# Mutating an antibody Fv against an archaeal MoaD/ThiS family protein

The target is a MoaD/ThiS family protein from a Candidatus Bathyarchaeota archaeon: MVTVYVEFRGEAKRRLGIDKLTVELPENASFIELLEELERKFGWSFKDEFVDESTGSLNSKVVVLVNKTPLRRDFRLLKLKNGDTVVLFPHTVCGG

The starting Fv, numbered sequentially along its heavy and light chains: VH: EVQLVESGGGLVQPGGSLRLSCAASGFTFSDYAMTWVRQAPGKGLEWVSVIFIIGVTGYADSVKGRFTISRHNSKNTLFLQMNSLRAEDTAVYYCARSYYRRGMDVWGQGTTVTVSS VL: DIQMTQSPSSLSASVGDRVTITCRASQSSSSGANWYQQKPGKAPKLLIFATKKLETGAPSRFSGSGSGTDFTLTISSLQPEDFATYYCQQRSFLTLGTFGQGTKLEIK

A model of the two together, with the target as the first chain:
Amino acid sequence: MVTVYVEFRGEAKRRLGIDKLTVELPENASFIELLEELERKFGWSFKDEFVDESTGSLNSKVVVLVNKTPLRRDFRLLKLKNGDTVVLFPHTVCGG
Amino acid sequence: EVQLVESGGGLVQPGGSLRLSCAASGFTFSDYAMTWVRQAPGKGLEWVSVIFIIGVTGYADSVKGRFTISRHNSKNTLFLQMNSLRAEDTAVYYCARSYYRRGMDVWGQGTTVTVSS
Amino acid sequence: DIQMTQSPSSLSASVGDRVTITCRASQSSSSGANWYQQKPGKAPKLLIFATKKLETGAPSRFSGSGSGTDFTLTISSLQPEDFATYYCQQRSFLTLGTFGQGTKLEIK
Repeated sequence: MVTVYVEFRGEAKRRLGIDKLTVELPENASFIELLEELERKFGWSFKDEFVDESTGSLNSKVVVLVNKTPLRRDFRLLKLKNGDTVVLFPHTVCGG
Repeated sequence: EVQLVESGGGLVQPGGSLRLSCAASGFTFSDYAMTWVRQAPGKGLEWVSVIFIIGVTGYADSVKGRFTISRHNSKNTLFLQMNSLRAEDTAVYYCARSYYRRGMDVWGQGTTVTVSS
Repeated sequence: DIQMTQSPSSLSASVGDRVTITCRASQSSSSGANWYQQKPGKAPKLLIFATKKLETGAPSRFSGSGSGTDFTLTISSLQPEDFATYYCQQRSFLTLGTFGQGTKLEIK
């Protein structure tokens, strides 16, 4: 098992008031497996926000940082390691 | 068999408080995010609040700082504490079960809150 | 906040008609749109989720479509029990979704 620290930014942080969440994952877990575990923890869709289902790519309207480095289009090859910090910037809304 | 039943509505003066309850049955309550949605007389639906499985909460701007959502999983009960009530809070309040991409797939029949002097 | 605008606000139709209701979001969302039916004095009932998926037990005459900011609910052949108010909703990430203002479907 590996421990990953998840931080929320943007509107989600503002409305939820949560700084960090600790997530336990199997060894060699992918970013997608992290999103699936978050879906179980919240009872809410995460993949819809961060992954473009039609292309399988990271949604162009979000930002994900893994240890302060932006997650790239080839994110499916990334394996999360114990102690990794993942920062989630969901779809940015400019005042409506 | 899956059922949500709201209670605790009533008549209250502006500035007053009410606590709504929602009793859940027929499903594993602790496995679902739960929500409150309200509908003012003759108006559309307005999402009020959400509480996720892990207990994180969210609120509409119109109620933030005045309303508090909570849950008691061992009693299968959802709550909405409403403080500093205003006339515009007058509505039927529904609790609803939220499930992933399905949205609100189970609703209660609602409880009526009237805020009037 | 995402604003949801439904068209039309009301619609008169006859049993057997094909009915189309549209919903436009002010911004796109990866979550798509949900559709709810509400009859007078009753709670809303989920019909369509994730833009086009029919909820279990919903009649097959209901369908949804759309992408980006534009979403459509279609009733292929209107039945007497379909006269109701219909709401679209776009889910936002870990925040409250916004409902459209509703479309009242009435008997012609």

The structures here are computed, so read every effect on binding as a prediction rather than a measurement.

1. What does heavy F52P/Y100L with light S30G do to the starting design? Heavy F52 rests against target F42 and W44, heavy Y100 against target E39 and G43, and light S30 hydrogen-bonds to target D48 and E49. The design ranks far worse. It cannot be placed reliably on the target, so contacts offer no explanation, though introducing proline and glycine could disturb the loops.

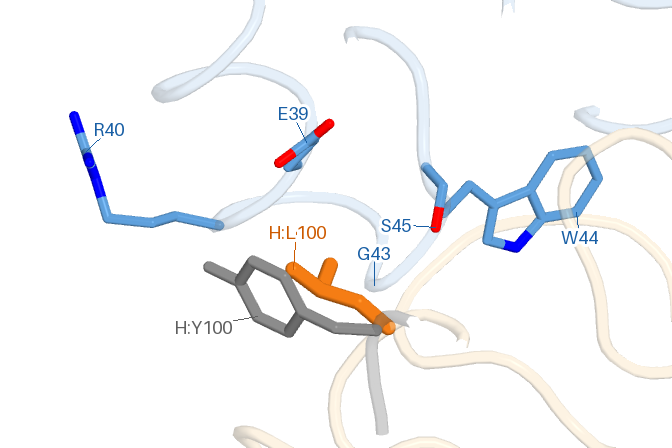
Heavy Y100L near target E39, G43 and W44, with the old side chain gray, the new one orange and target residues blue. Throughout, dashed lines are the polar contacts of just the one model drawn; the text counts only contacts that most of the models share.

2. Heavy S98 grazes target W44, while heavy Y100 lies against target E39 and shares a backbone hydrogen bond with target G43. How does heavy S98R/Y100G fare? It is predicted to weaken binding greatly. The arginine reaches target W44, but the glycine makes only faint contact, and heavy F52 loses that tryptophan. Crowding by arginine or a floppier loop could be responsible.

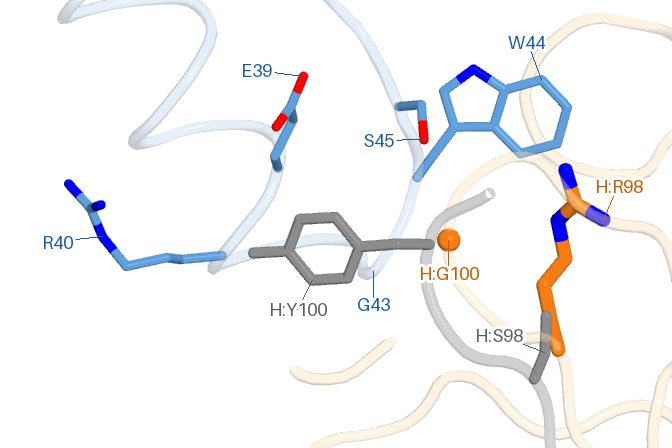
Heavy S98R/Y100G beside target E39, G43, W44 and S45.

3. Light F93 sits among target F8, A12, F46, E49, F50 and P90, and light L94 among target F8, L16, F42, W44 and F46. What follows from light F93A/L94V? The design ranks far worse than the start, and no dependable binding geometry emerges. Shortening both side chains probably leaves this largely hydrophobic patch underfilled.

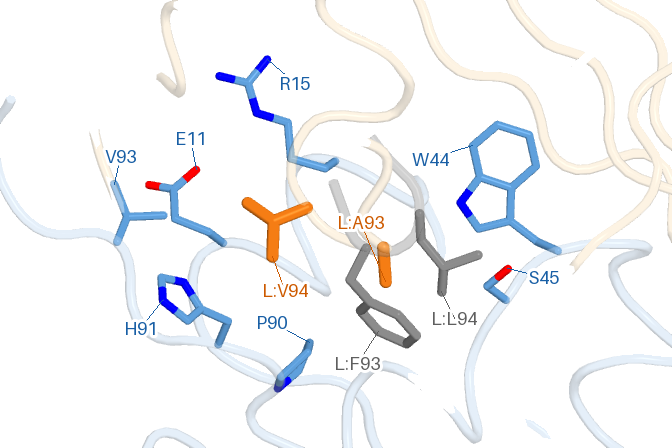
Light F93A/L94V with target R15, W44, P90 and H91.

4. How does heavy F52V/T57M with light T95W compare? Heavy F52 contacts target F42 and W44, heavy T57 skims target R15 and L16, and light T95 leans on target R15. Predicted binding is much weaker. The new tryptophan finds no additional partner, the methionine has no lasting contact, and the valine scarcely reaches target F42. Heavy I53, I54 and V56 also lose contacts, suggesting that CDR-H2 loosens as a whole.

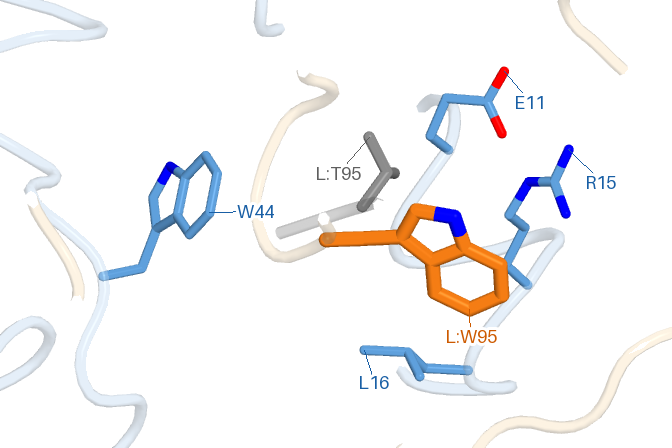
Light T95W near target E11, R15, L16 and W44.

5. Heavy T57 lies at the fringe of target R15 and L16, whereas light F93 nestles among target F8, F46, F50 and P90. What happens with heavy T57P and light F93P? This design ranks far worse, with no trustworthy model of the complex. Proline restricts the backbone and removes its amide hydrogen, which may distort either loop.

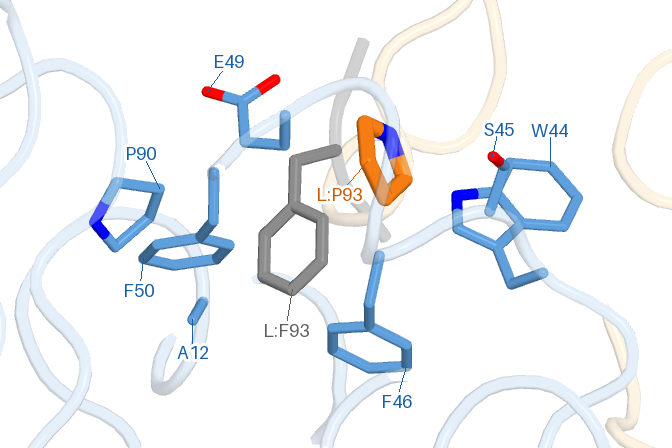
Light F93P among target A12, F46, E49, F50 and P90.

6. What is the effect of heavy F52W with light S31K, given that the phenylalanine meets target F42 and W44 and the serine has no regular partner? The pair is predicted to weaken binding sharply, and the start remains the incumbent. The complex is too uncertain to supply new contacts. Tryptophan may be too bulky here, but its effect cannot be separated from the lysine's.

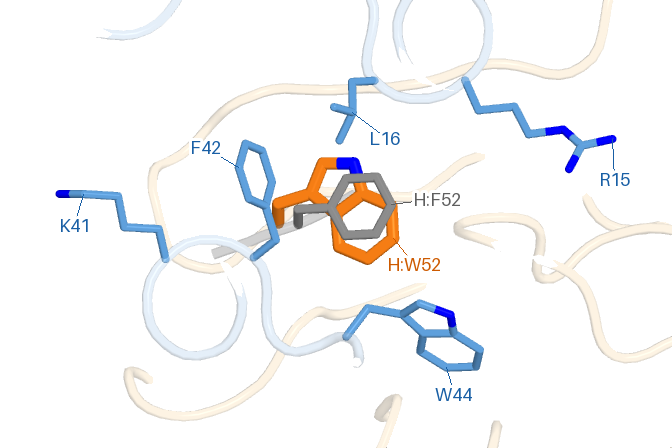
Heavy F52W beside target L16, F42 and W44.

7. Heavy S98 brushes target W44, heavy Y100 contacts target E39 and G43, and light F93 occupies the patch around target F8, F46 and F50. Where does heavy S98Q/Y100K with light F93I rank? It ranks better and becomes the incumbent. The glutamine lies against target W44, and the lysine forms a salt bridge with target E39 while keeping the backbone bond to G43. The isoleucine meets target L16, W44, F46, E49 and P90, and its backbone joins light S31 and S92 in hydrogen-bonding to E49. Charge pairing and a reseated CDR-L3 may both help, though no mutation is tested alone.

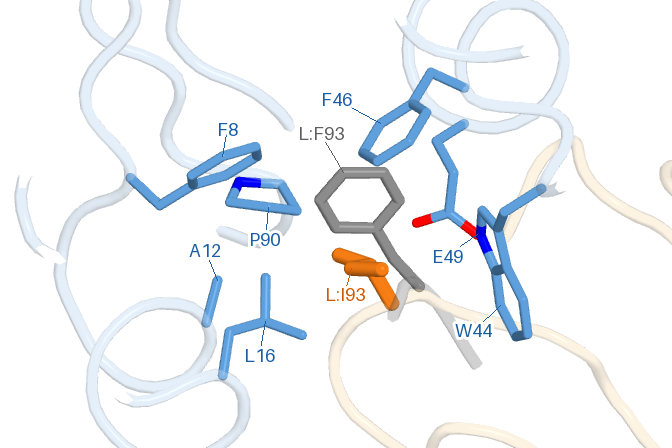
Light F93I among target L16, W44, F46, E49 and P90.

8. Light I93 now touches target L16, W44, F46, E49 and P90, and light L96 touches target L16 and W44. What does light I93L/L96Q do? It ranks worse than the incumbent. The new leucine keeps the backbone bond to target E49 but no longer rests against it, and light S92 loses its bond there. The glutamine gives up target L16. Either altered branching or a polar group beside hydrophobic residues could spoil the fit.

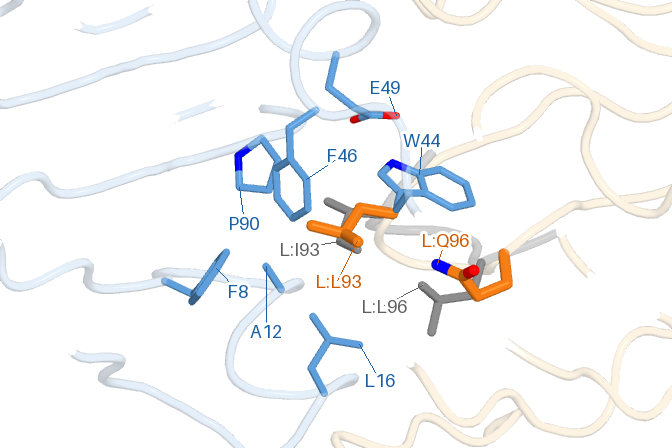
Light I93L/L96Q with target L16, W44, F46 and E49.

9. How does heavy A33T with light S30Y/R91S fare? Heavy A33 just reaches target F42 and G43, light S30 hydrogen-bonds to target N59, and light R91 lies along target W44. The mutations are predicted to weaken binding. The threonine bonds to the backbone of target F42, the tyrosine spreads over target D48, D52 and N59, and the serine still meets W44. However, heavy I53 and Y59 lose hydrogen bonds to target F42 and R15 respectively, so the new contacts may come at the expense of better ones.

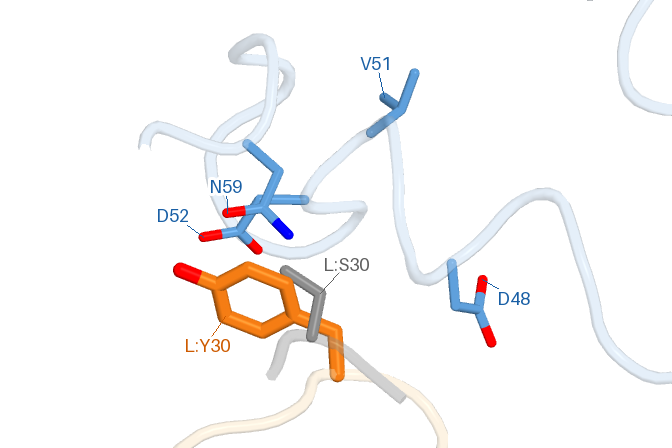
Light S30Y near target D48, D52 and N59.

10. Heavy I53 contacts target F42 and G43, heavy R101 forms salt bridges with target D48 and E53, and light S31 hydrogen-bonds to target E49. What comes of heavy I53L/R101H with light S31L? The result ranks worse. Heavy L53 keeps the same partners, but the histidine loses the salt bridges, and light L31 trades its hydrogen bond for contact with target W44, D48 and E49. A greasy side chain beside carboxylates is one plausible cost.

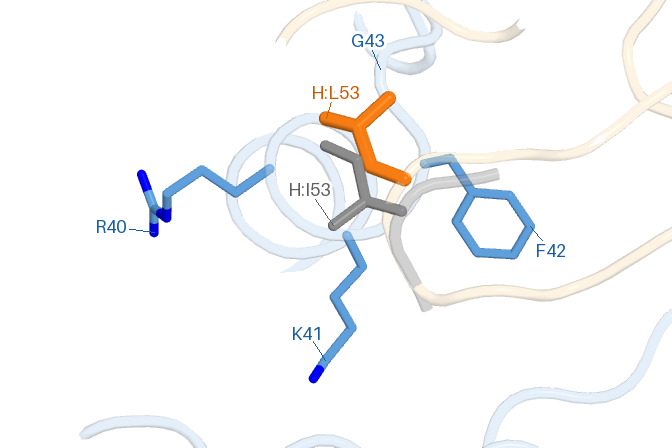
Heavy I53L beside target K41, F42 and G43.

11. What about heavy Y99D with light L94F? Heavy Y99 only skims target G43, while light L94 contacts target E11, A12, P90 and H91 and makes a backbone hydrogen bond with R15. This pair is predicted to strengthen binding, and both mutations carry forward. The aspartate stays peripheral, the phenylalanine settles among target A12, E49, F50, L88, F89 and P90, and heavy K100 gains a backbone bond to target S45. The benefit could come from fuller hydrophobic contact, a shift in CDR-H3, or both.

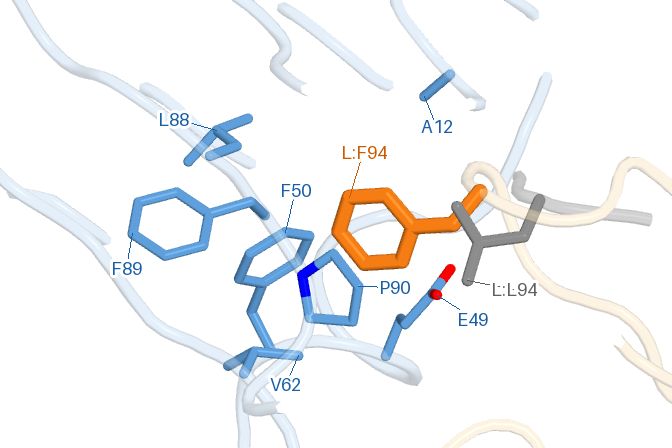
Light L94F among target A12, F50, L88, F89 and P90.

12. Light S28 touches target K61, and light F94 fills the patch around target F50, L88, F89 and P90. How does light S28Y/F94S rank? It comes out about level, so the incumbent stays. The tyrosine remains against target K61, and the serine hydrogen-bonds to target H91. Light I93 picks up target P90, and heavy I53 regains its backbone bond to target F42. These gains may offset the missing ring, which appears replaceable in this setting.

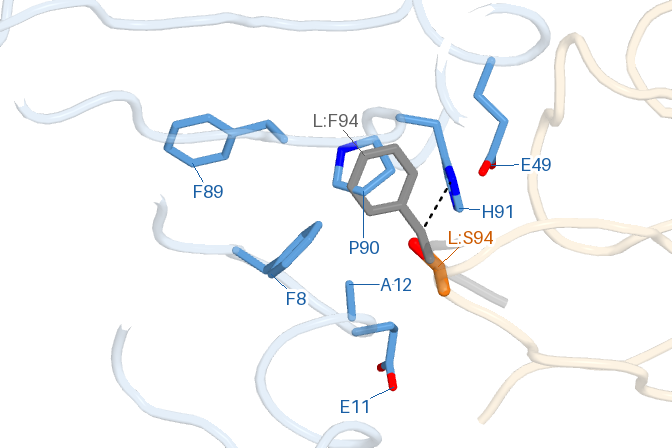
Light F94S near target A12, F89, P90 and H91.

13. What does light S31Y/I93T change? Light S31 is marginally in touch with target D48 and E49, while light I93 presses against target W44 and F46 and bonds through its backbone to E49. The design ranks far worse. The tyrosine hydrogen-bonds to target W44, S45 and E49, but the threonine leaves the aromatic residues for target E49 and P90. The added polar bonds probably cannot repay the loss of hydrophobic contact at light 93.

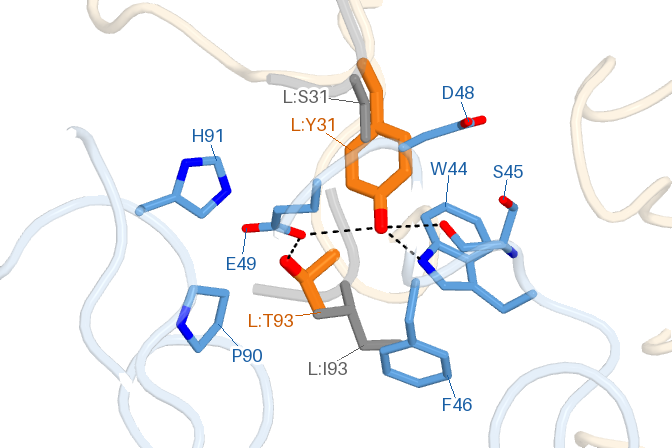
Light S31Y/I93T with target W44, F46, D48, E49 and P90.

14. Heavy R101 pairs with target D48, and light L96 lies against target R15 and L16. How does heavy R101S with light L96F compare? Predicted binding is essentially unchanged, and neither mutation is kept. The serine has no persistent contact, while the phenylalanine retains the leucine's partners. The salt bridge seems dispensable, perhaps because water competes for it, although gains elsewhere could mask a cost.

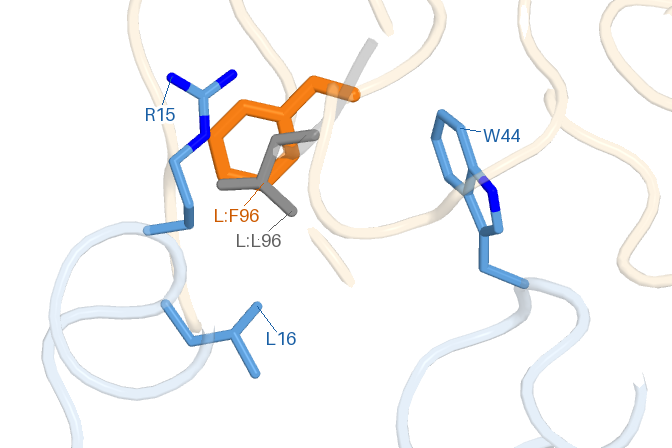
Light L96F beside target R15, L16 and W44.

15. Where does heavy F52I/R101N land, when the phenylalanine contacts target L16, F42 and W44 and the arginine pairs with target D48? It roughly ties with the incumbent, which stays. The isoleucine holds only target F42, and the asparagine hardly reaches target S45. Heavy A33 and V50 now meet target W44, possibly covering for the lost ring.

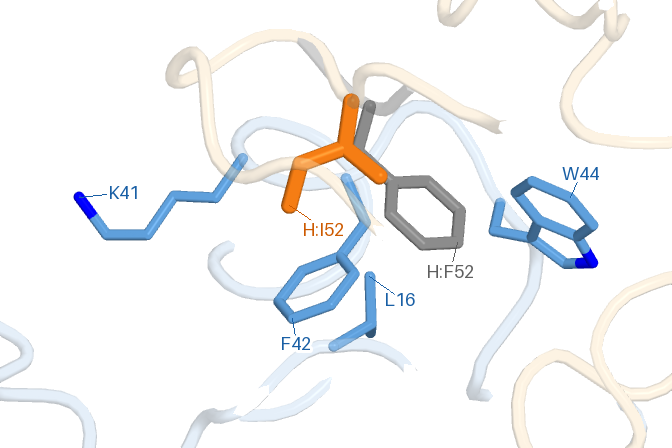
Heavy F52I near target L16, F42 and W44.

16. Heavy I53 rests on target F42 and G43, heavy K100 lies along target G43 and W44 with a backbone bond to S45, and light S31 grazes target D48 and E49. What results from heavy I53H/K100F with light S31N? Binding is predicted to weaken. The histidine bonds to the backbone of target R40, the phenylalanine adds target E39, and the asparagine bonds to target E49, while heavy F52 loses target L16. These contacts do not readily explain the decline, though removing a positive charge near E39 may contribute.

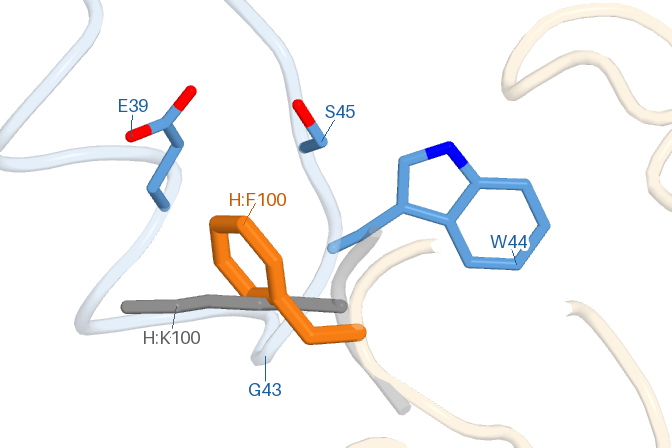
Heavy K100F alongside target E39, G43, W44 and S45.

17. How does heavy I53V/G58S fare? Heavy I53 contacts target F42 and G43, and heavy G58 is just within reach of target R15. The design ranks better and replaces the incumbent. The valine keeps target F42 as heavy A33 takes up G43, and the serine hydrogen-bonds to the backbone of target R15. Light K53 gains a salt bridge with target E53, while heavy R101 loses its bridge to target D48. The new hydroxyl may help secure CDR-H2, but the two mutations cannot be judged separately.

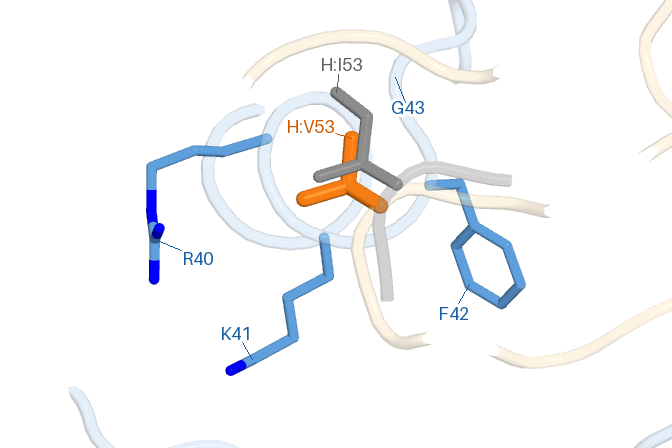
Heavy I53V beside target K41, F42 and G43.

Design 17 is the best overall. It carries heavy I53V/G58S/S98Q/Y99D/Y100K and light F93I/L94F, ranks far better than the start, and has a confidently modeled interface: VH: EVQLVESGGGLVQPGGSLRLSCAASGFTFSDYAMTWVRQAPGKGLEWVSVIFVIGVTSYADSVKGRFTISRHNSKNTLFLQMNSLRAEDTAVYYCARQDKRRGMDVWGQGTTVTVSS VL: DIQMTQSPSSLSASVGDRVTITCRASQSSSSGANWYQQKPGKAPKLLIFATKKLETGAPSRFSGSGSGTDFTLTISSLQPEDFATYYCQQRSIFTLGTFGQGTKLEIK

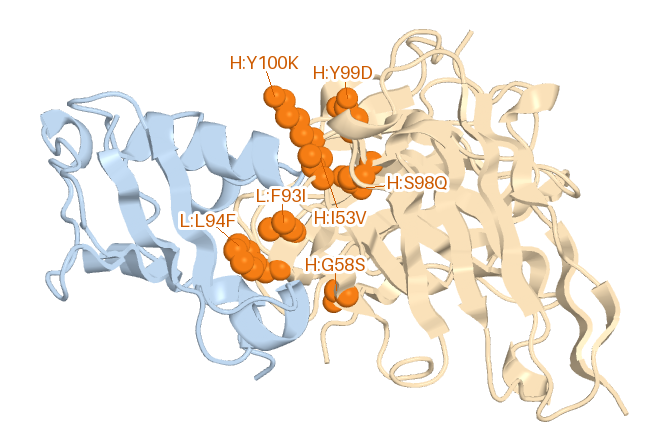
The final complex, with the target pale blue, the binder pale orange and side chains that differ from the start as orange spheres.

The predictions favor a binder that covers the hydrophobic surface formed by target F8, L16, F42, W44, F46, F50 and P90. Light 93 and 94 supply much of that cover. Light 93 appears to need a substantial hydrophobic side chain, with isoleucine present in the best designs. Phenylalanine suits light 94, although serine is tolerated alongside light S28Y.

On the heavy chain, the models favor phenylalanine or isoleucine at 52 and a compact valine at 53 against target F42, with heavy I54 holding target L21 and K41. Glutamine at heavy 98 and lysine at heavy 100 flank target W44. Hydrogen bonds to the target's backbone, including that from serine at heavy 58, complete this side. Around target D48 and E49, the preference is for small hydrogen-bonding side chains, the serines at light 30, 31 and 92, with light R91 supplying a countercharge. The arginine at heavy 101 looks optional.

The changes to avoid, with the caution that each comes bundled with other mutations, are alanine or threonine at light 93, proline in CDR-H2 or CDR-L3, valine or tryptophan at heavy 52, glycine, leucine or phenylalanine at heavy 100, and larger residues at light 30 or 31. Extra hydrogen bonds are not expected to strengthen binding if they come at the cost of the hydrophobic center.